# Nanobody replacements against the toxin RelE

The target was the addiction module toxin RelE from Verrucomicrobiota.

Target sequence: MRLTPAPDRHNLCRVRVIKEKFLREAAPAKSKAGKWLLTWIAVVKNADWRSIRDVRATYPSADPVKVASGRMVTIFNVCGNDFRLITAIHYDKQRLYTLRFMTHADYSKNDWKKEL

Starting nanobody, numbered sequentially along the chain: QVQLQESGGGLVQAGGSLRLSCAASGRTYSILLTGWFRQAPGKEREFVAAILRYSGRTYDADSVKGRFAISRDNAKNTVYLQMNSLKPEDTAVYYCAATTTIPSDISEENFDYWGQGTQVTVSS

In silico complex, binder last:
């Protein structure tokens, strides 16, 4: 992956990650999950995601799910089977909200769907 | 769907120690962050300490740094606050609080679940 050091007009379309501080600290930084999360944050901040298709071009297993409120969330697999990161992506505003972070086992109980 | 119950409060002399416990029940697996707040008479509730469930990363208010230590036992769904070198200004009702969502900051408005509180009184 090549990073562009200087901004231009296209850099103004980059996704902004909201509430990222506690996500960065949710798993130990030196763990596989912690390293994955730091990389994910960097990838998202440099992305121009306009739809789930764009998300899946980078994260093919990203899963769009409708929750009890009627809103759409997008689920990311953290280190494959370790954790799930639940987000809300506002494509028109280029903002990503980090909502829930949990083990795969807890995710599979589906209680978060009823709560969101 | 998450219930929190504090215990361990009481009367203690200045310089002494207490350990508070916060036992969680219900859908405890959804908890991401658990913390302690306190409220002295006539004062606003203030943050004391918090701990992240999976990493064990801790956060402490400056007023208690070096004297209080937060820890957790995820198998028992319990969070502890070890309070050492207690001062009369530590006198307050201590509340356990938890949230299941990733918060924007550590302020009381971001915590969804609260215990009923336990009194800590530090005598001179």
């Amino acid at each position: 992956m090549r990073l562009t050091p200087a901004p231009d007009r296209h850099n103004l379309c980059r996704v902004r990650v909201i509430k990222e501080k506690f996500l960065r600290e949710a798993a130990p930084a030196k763990s596989k999950a912690g390293k994955w999360l730091l990389t994910w944050i960097a990838v998202v901040k440099n992305a121009d995601w306009r739809s789930i298709r764009d998300v899946r071009a980078t994260y093919p297993s990203a899963d769009p799910v409708k929750v009890a409120s009627g809103r759409m969330v997008t689920i990311f697999n953290v280190c494959g089977n370790d954790f799930r990161l639940i987000t809300a992506i506002h494509y028109d505003k280029q903002r990503l909200y980090t909502l829930r972070f949990m083990t795969h086992a807890d995710y599979s109980k589906n209680d978060w769907k009823k709560e969101l | 769907q998450v219930q929190l119950q504090e215990s361990g409060g009481g009367l203690v002399q200045a310089g002494g120690s207490l350990r508070l416990s916060c036992a969680a029940s219900g859908r405890t697996y959804s908890i991401l962050l658990t913390g302690w707040f306190r409220q002295a008479p006539g004062k606003e509730r203030e943050f004391v300490a918090a701990i992240l469930r999976y990493s064990g990363r801790t956060y402490d208010a400056d007023s208690v740094k070096g004297r209080f230590a937060i820890s957790r036992d995820n198998a028992k769904n319990t969070v502890y606050l070890q309070m050492n070198s207690l001062k009369p200004e530590d006198t307050a009702v201590y509340y356990c609080a938890a949230t299941t969502t990733i918060p924007s900051d550590i302020s009381e408005e971001n915590f969804d679940y609260w215990g009923q509180g336990t009194q800590v009184t530090v005598s001179s």

All structures and binding effects here were computed, and none was measured experimentally.

1. The binder replacements were L to I at position 32 (CDR1) and Y to A at position 54 (CDR2). L32 had grazed target F101, while Y54 had lain against target F83, F101, M102 and T103 and hydrogen-bonded to D106. The pair was predicted to be strongly affinity-reducing. No reliable binding mode emerged. Losing the ring was a plausible cause, although its effect was not isolated.

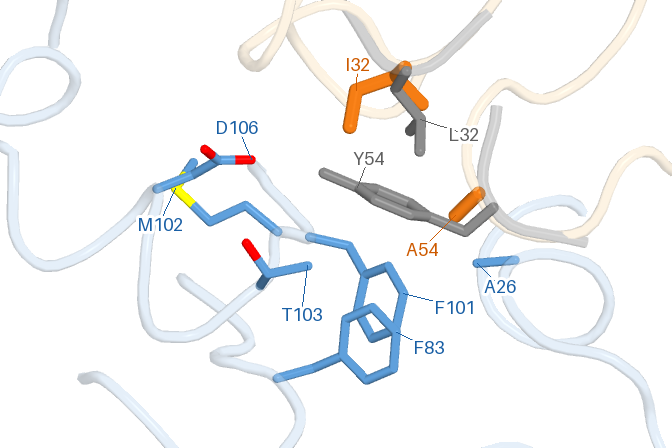
Y54A and L32I overlaid on the earlier pose, with old side chains gray, new ones orange and target residues, including F83, F101 and D106, blue. Only one of the repeated predictions is pictured each time, with dashes for its possible hydrogen bonds; only those that persist from model to model count as bonds in the text.

2. P to I at position 103 (CDR3) changed a residue resting on target F22. The modelled interaction was far weaker than that of the running best, still the starting design. The binder could not be placed reliably, perhaps because proline had helped shape this loop.

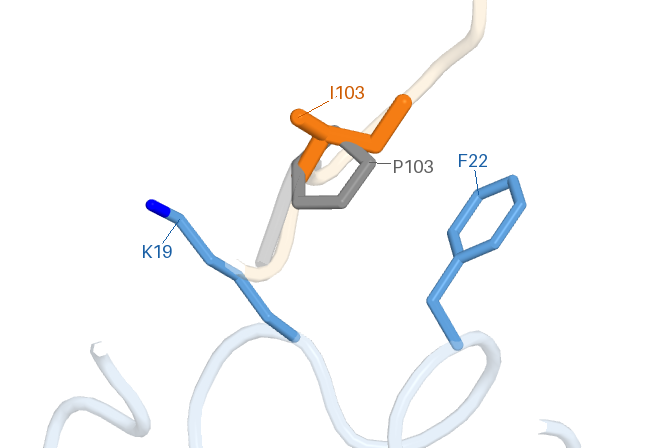
P103I with target K19 and F22.

3. Y to E at position 54 removed the ring beside target F83 and F101, and I to V at position 106 (CDR3) shortened a side chain touching target F22. Predicted recognition of the target was far poorer. The model gave no dependable contacts. Glutamate probably suited the hydrophobic patch and nearby target D106 badly, though valine may have contributed.

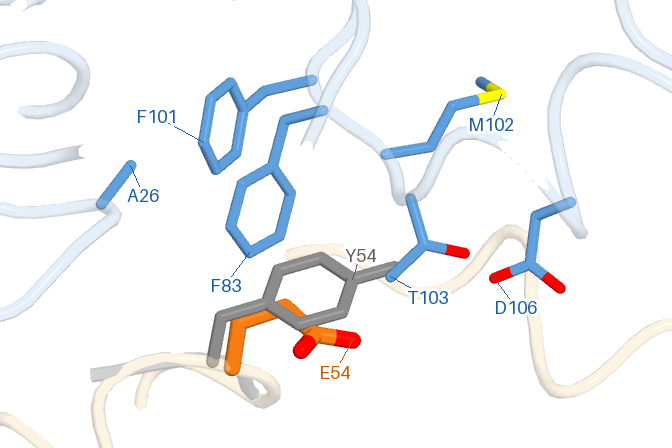
Y54E overlaid on the earlier pose, with target F83, F101 and D106.

4. T to D at position 101 (CDR3) altered a residue lying against target R100. When it was introduced into the running best, computed binding was greatly weakened. The complex was uncertain, and the contacts offered no explanation, since aspartate would ordinarily complement arginine.

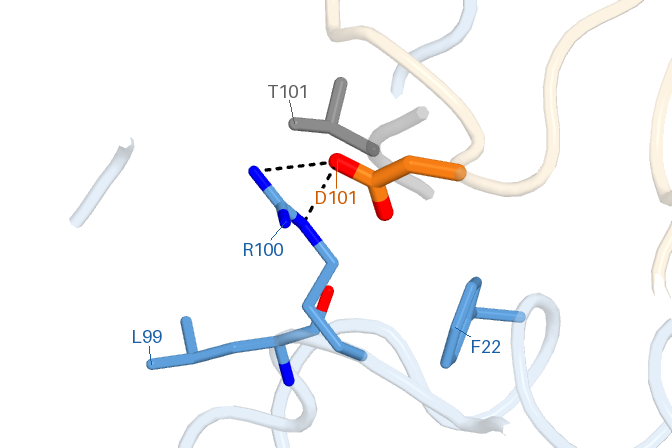
T101D with target F22, L99 and R100.

5. P to L at position 103 again replaced the proline on target F22. The change was predicted to reduce affinity sharply. No convincing pose was found, suggesting that hydrophobic bulk could not substitute for proline in this version of the binder.

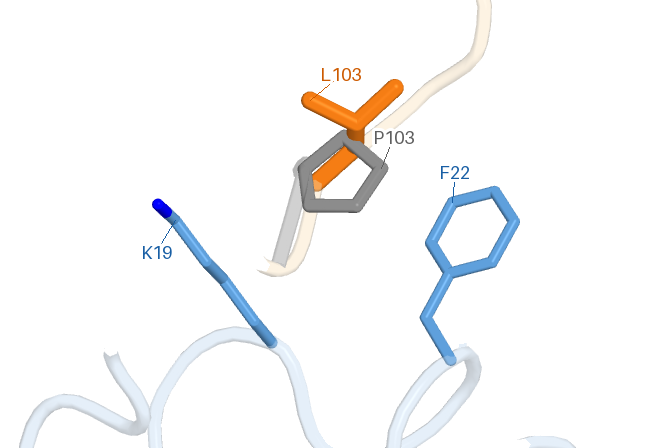
P103L with target K19 and F22.

6. L to F at position 32 enlarged the residue that only brushed target F101. Carrying it, the binder formed a stronger predicted interaction and became the running best. F32 contacted target F22, A26 and F101, so the ring probably filled a hydrophobic space that leucine had left open.

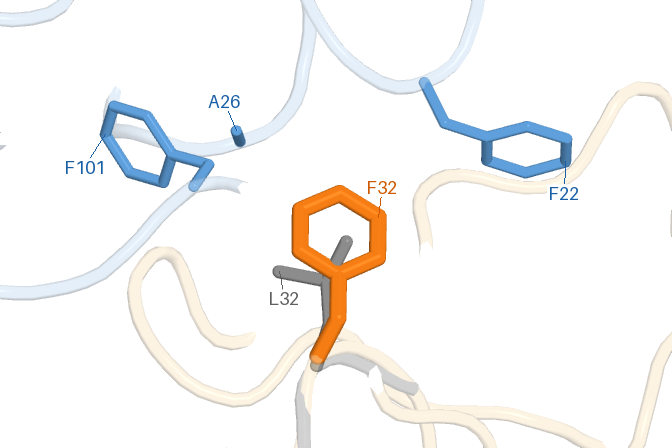
L32F with target F22, A26 and F101.

7. This trial combined F to I at position 32, I to R at position 102 (CDR3) and I to F at position 106. Binder F32 and I106 had both touched target F22. Binder I102 had lain along target T98, L99 and R100, with a main-chain hydrogen bond to L99. Modelled recognition was much poorer. No trustworthy pose remained. Losing the ring at 32 or adding charge near target R100 could each have hurt.

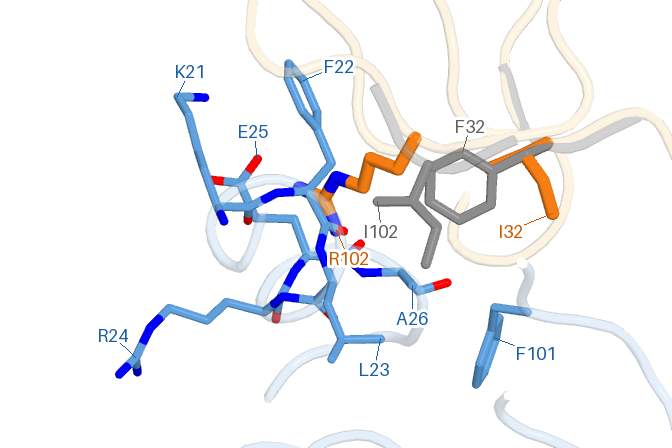
I102R and F32I overlaid on the earlier pose, with target K21 through A26 and F101.

8. Y to W at position 59 (CDR2) replaced a ring that touched target F22 and E25 and hydrogen-bonded to E25. With this replacement in the running best, predicted binding was weakened. W59 touched both residues but lacked the hydrogen bond, suggesting that the tyrosine hydroxyl mattered.

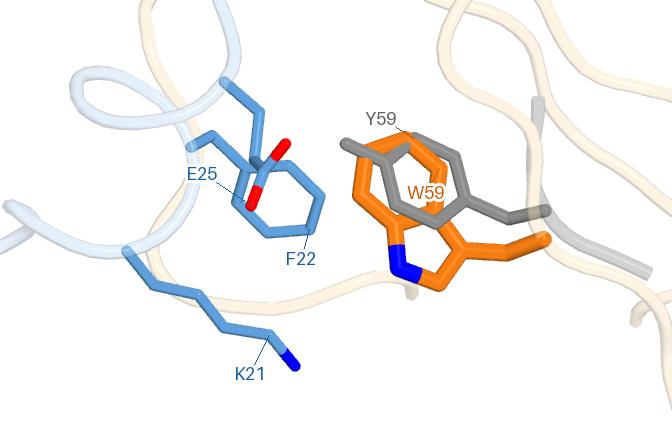
Y59W with target K21, F22 and E25.

9. Y to K at position 29 (CDR1) accompanied S to N at position 55 (CDR2). Y29 had contacted target D106, K109 and D111, hydrogen-bonding to the last. S55 had hydrogen-bonded to the target backbone at E25 and A26, beside A27 and P28. The expected effect was a large loss of affinity. The new contacts were unresolved. Asparagine may have crowded the target backbone, but the two effects could not be separated.

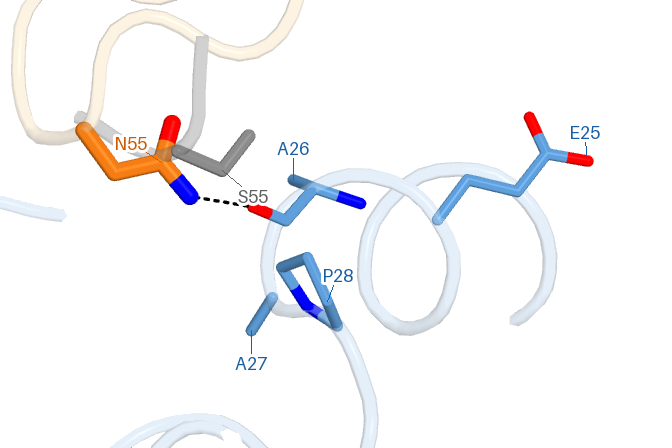
S55N with target E25, A26, A27 and P28.

10. Y to V at position 54 came with R to S at position 57 (CDR2). Y54 had covered the patch around target F101, and R57 had formed a salt bridge with target E25. The computed interaction was far weaker than that of the running best. The binder found no convincing placement, plausibly because it had lost both a broad ring and a complementary charge.

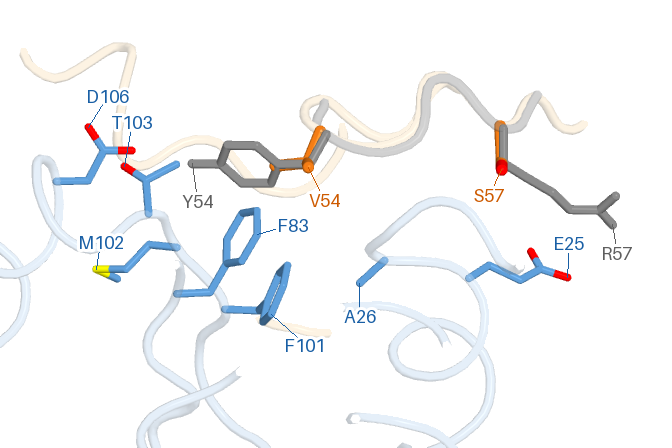
Y54V and R57S with target E25, F83, F101 and D106.

11. P to I at position 103, on target F22, was repeated with binder F32 present. Predicted recognition was poorer. This time I103 kept a contact with target F22, so the contacts did not explain the decline.

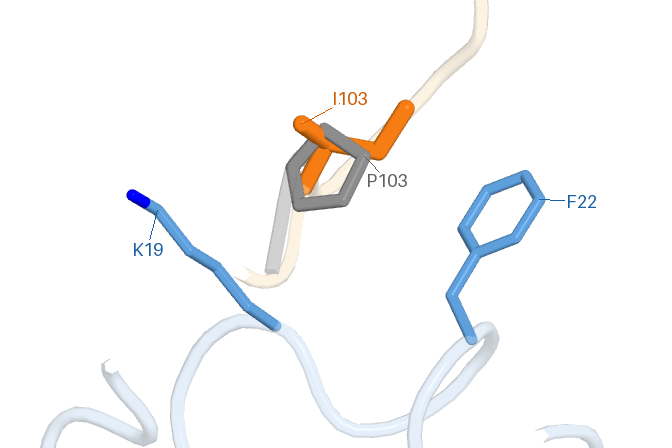
P103I beside target K19 and F22.

12. The replacements were T to A at position 101, I to D at position 102 and P to D at position 103. The old residues had touched target R100, the T98 to R100 strand and F22, respectively. Introducing them greatly weakened modelled binding. No reliable complex resulted, and two carboxylates were probably poor substitutes for nonpolar contacts.

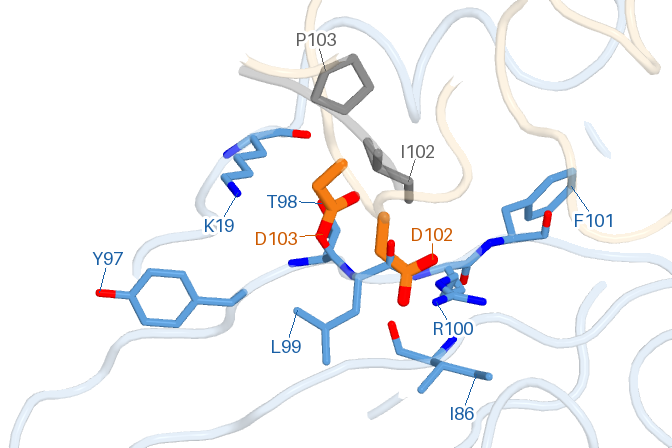
I102D and P103D overlaid on the earlier pose, with target K19, T98, L99 and R100.

13. R to K at position 27 (CDR1) changed a residue that formed salt bridges with target D111 and E115 and sat near the like-charged target K114. The replacement was predicted to be about affinity-neutral and was not kept. K27 retained only the D111 bridge, and binder Y29 lost its packing against D111. Leaving K114 may have offset these losses.

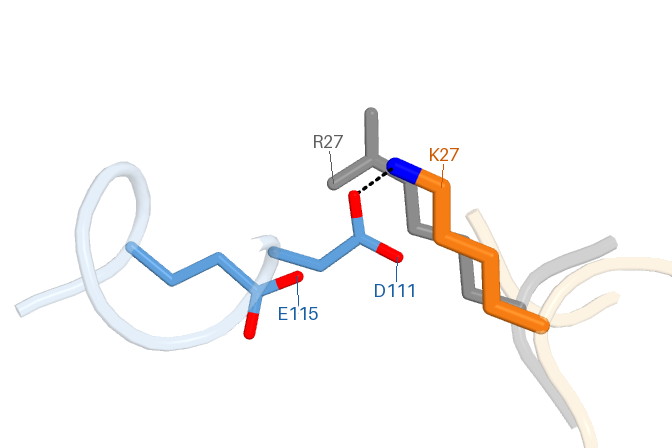
R27K with target D111 and E115.

14. This trial combined T to N at position 100, T to D at position 101 and P to I at position 103, all in CDR3. Both threonines had touched target R100, with T100 also hydrogen-bonding to it, and the proline had rested on target F22. Predicted recognition was better, and the variant became the running best. N100 touched target R100 without those hydrogen bonds, D101 formed a salt bridge with it, and I103 met target F22. The bridge may have helped, but D101 and I103 had each been unfavorable alone, so the benefit probably depended on the surrounding sequence.

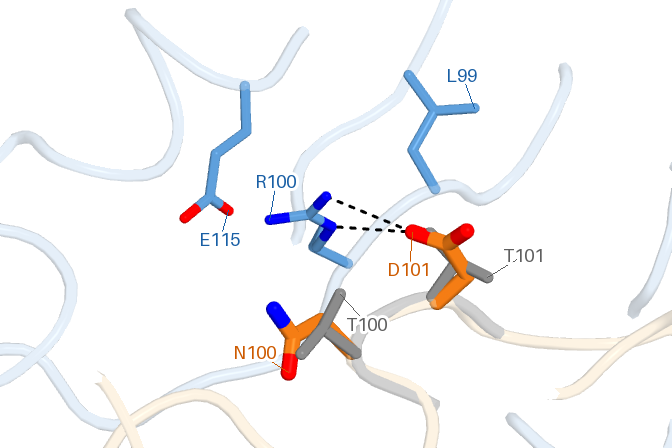
T100N and T101D with target L99, R100 and E115.

15. The replacements were S to L at position 30 (CDR1), L to Y at position 52 (CDR2) and I to L at position 106. S30 had lacked a consistent partner, L52 had touched target E25, and I106 had touched target F22. In the running best, they greatly weakened predicted binding. L30 reached target D111, Y52 hydrogen-bonded to target E25 and the F22 backbone, and L106 stayed on F22. Binder N100 and I102 also gained contacts, but binder F32 lost target F22. Disturbed aromatic packing may have outweighed the additions, although the contacts did not clearly explain so large a drop.

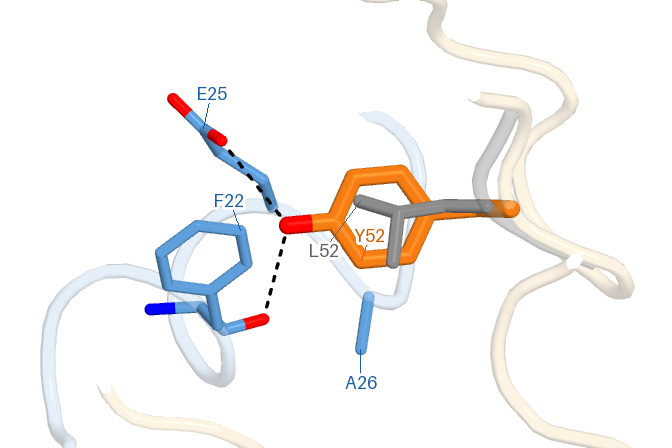
L52Y with target F22, E25 and A26.

16. Y to S at position 29 was paired with S to E at position 104 (CDR3). Y29 had contacted target D106, K109 and D111, while S104 had only skimmed target K19 and F22. The predicted interaction was stronger than that of the running best, and both replacements were kept. S29 retained the contact with target D106 and the hydrogen bond to D111, while E104 stayed peripheral. A small hydroxyl side chain apparently sufficed, and glutamate may have attracted target K19 at a distance, but neither effect was isolated.

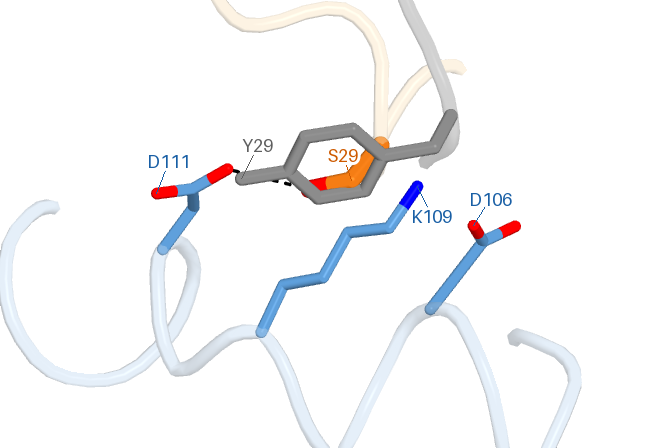
Y29S with target D106, K109 and D111.

The best design overall came from trial 16: QVQLQESGGGLVQAGGSLRLSCAASGRTSSIFLTGWFRQAPGKEREFVAAILRYSGRTYDADSVKGRFAISRDNAKNTVYLQMNSLKPEDTAVYYCAATNDIIEDISEENFDYWGQGTQVTVSS

It carried S29, F32, N100, D101, I103 and E104, had a confidently modelled interface, and was predicted to bind far better than the starting nanobody.

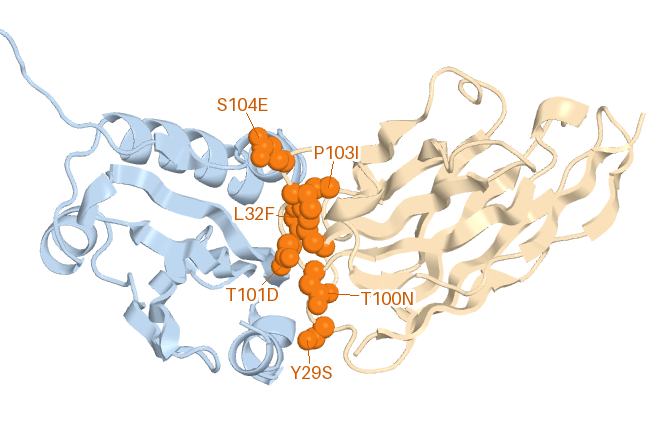
The final complex, with the target pale blue, the binder pale orange and side chains that differ from the start as orange spheres.

The predictions favored a binder that covered the hydrophobic surface around target F22 and F101, using aromatic rings at positions 32, 54 and 59 and nonpolar side chains at 103 and 106. Binder I102 paired with the target strand at L99, and the small binder S55 fitted against the target backbone at E25 and A26. Complementary charges surrounded these contacts, with binder R27, R53, R57 and D101 meeting target D111, D106, E25 and R100, respectively. Lysine also served at position 27, and serine at 29 was favored alongside E104.

The predictions disfavored tryptophan at binder position 59 and every combination that removed Y54, put a charge at 102, or enlarged 52 or 55. They also disfavored the lone replacements tried at 101 and 103, where D101 and I103 appeared in an improved design only together with N100.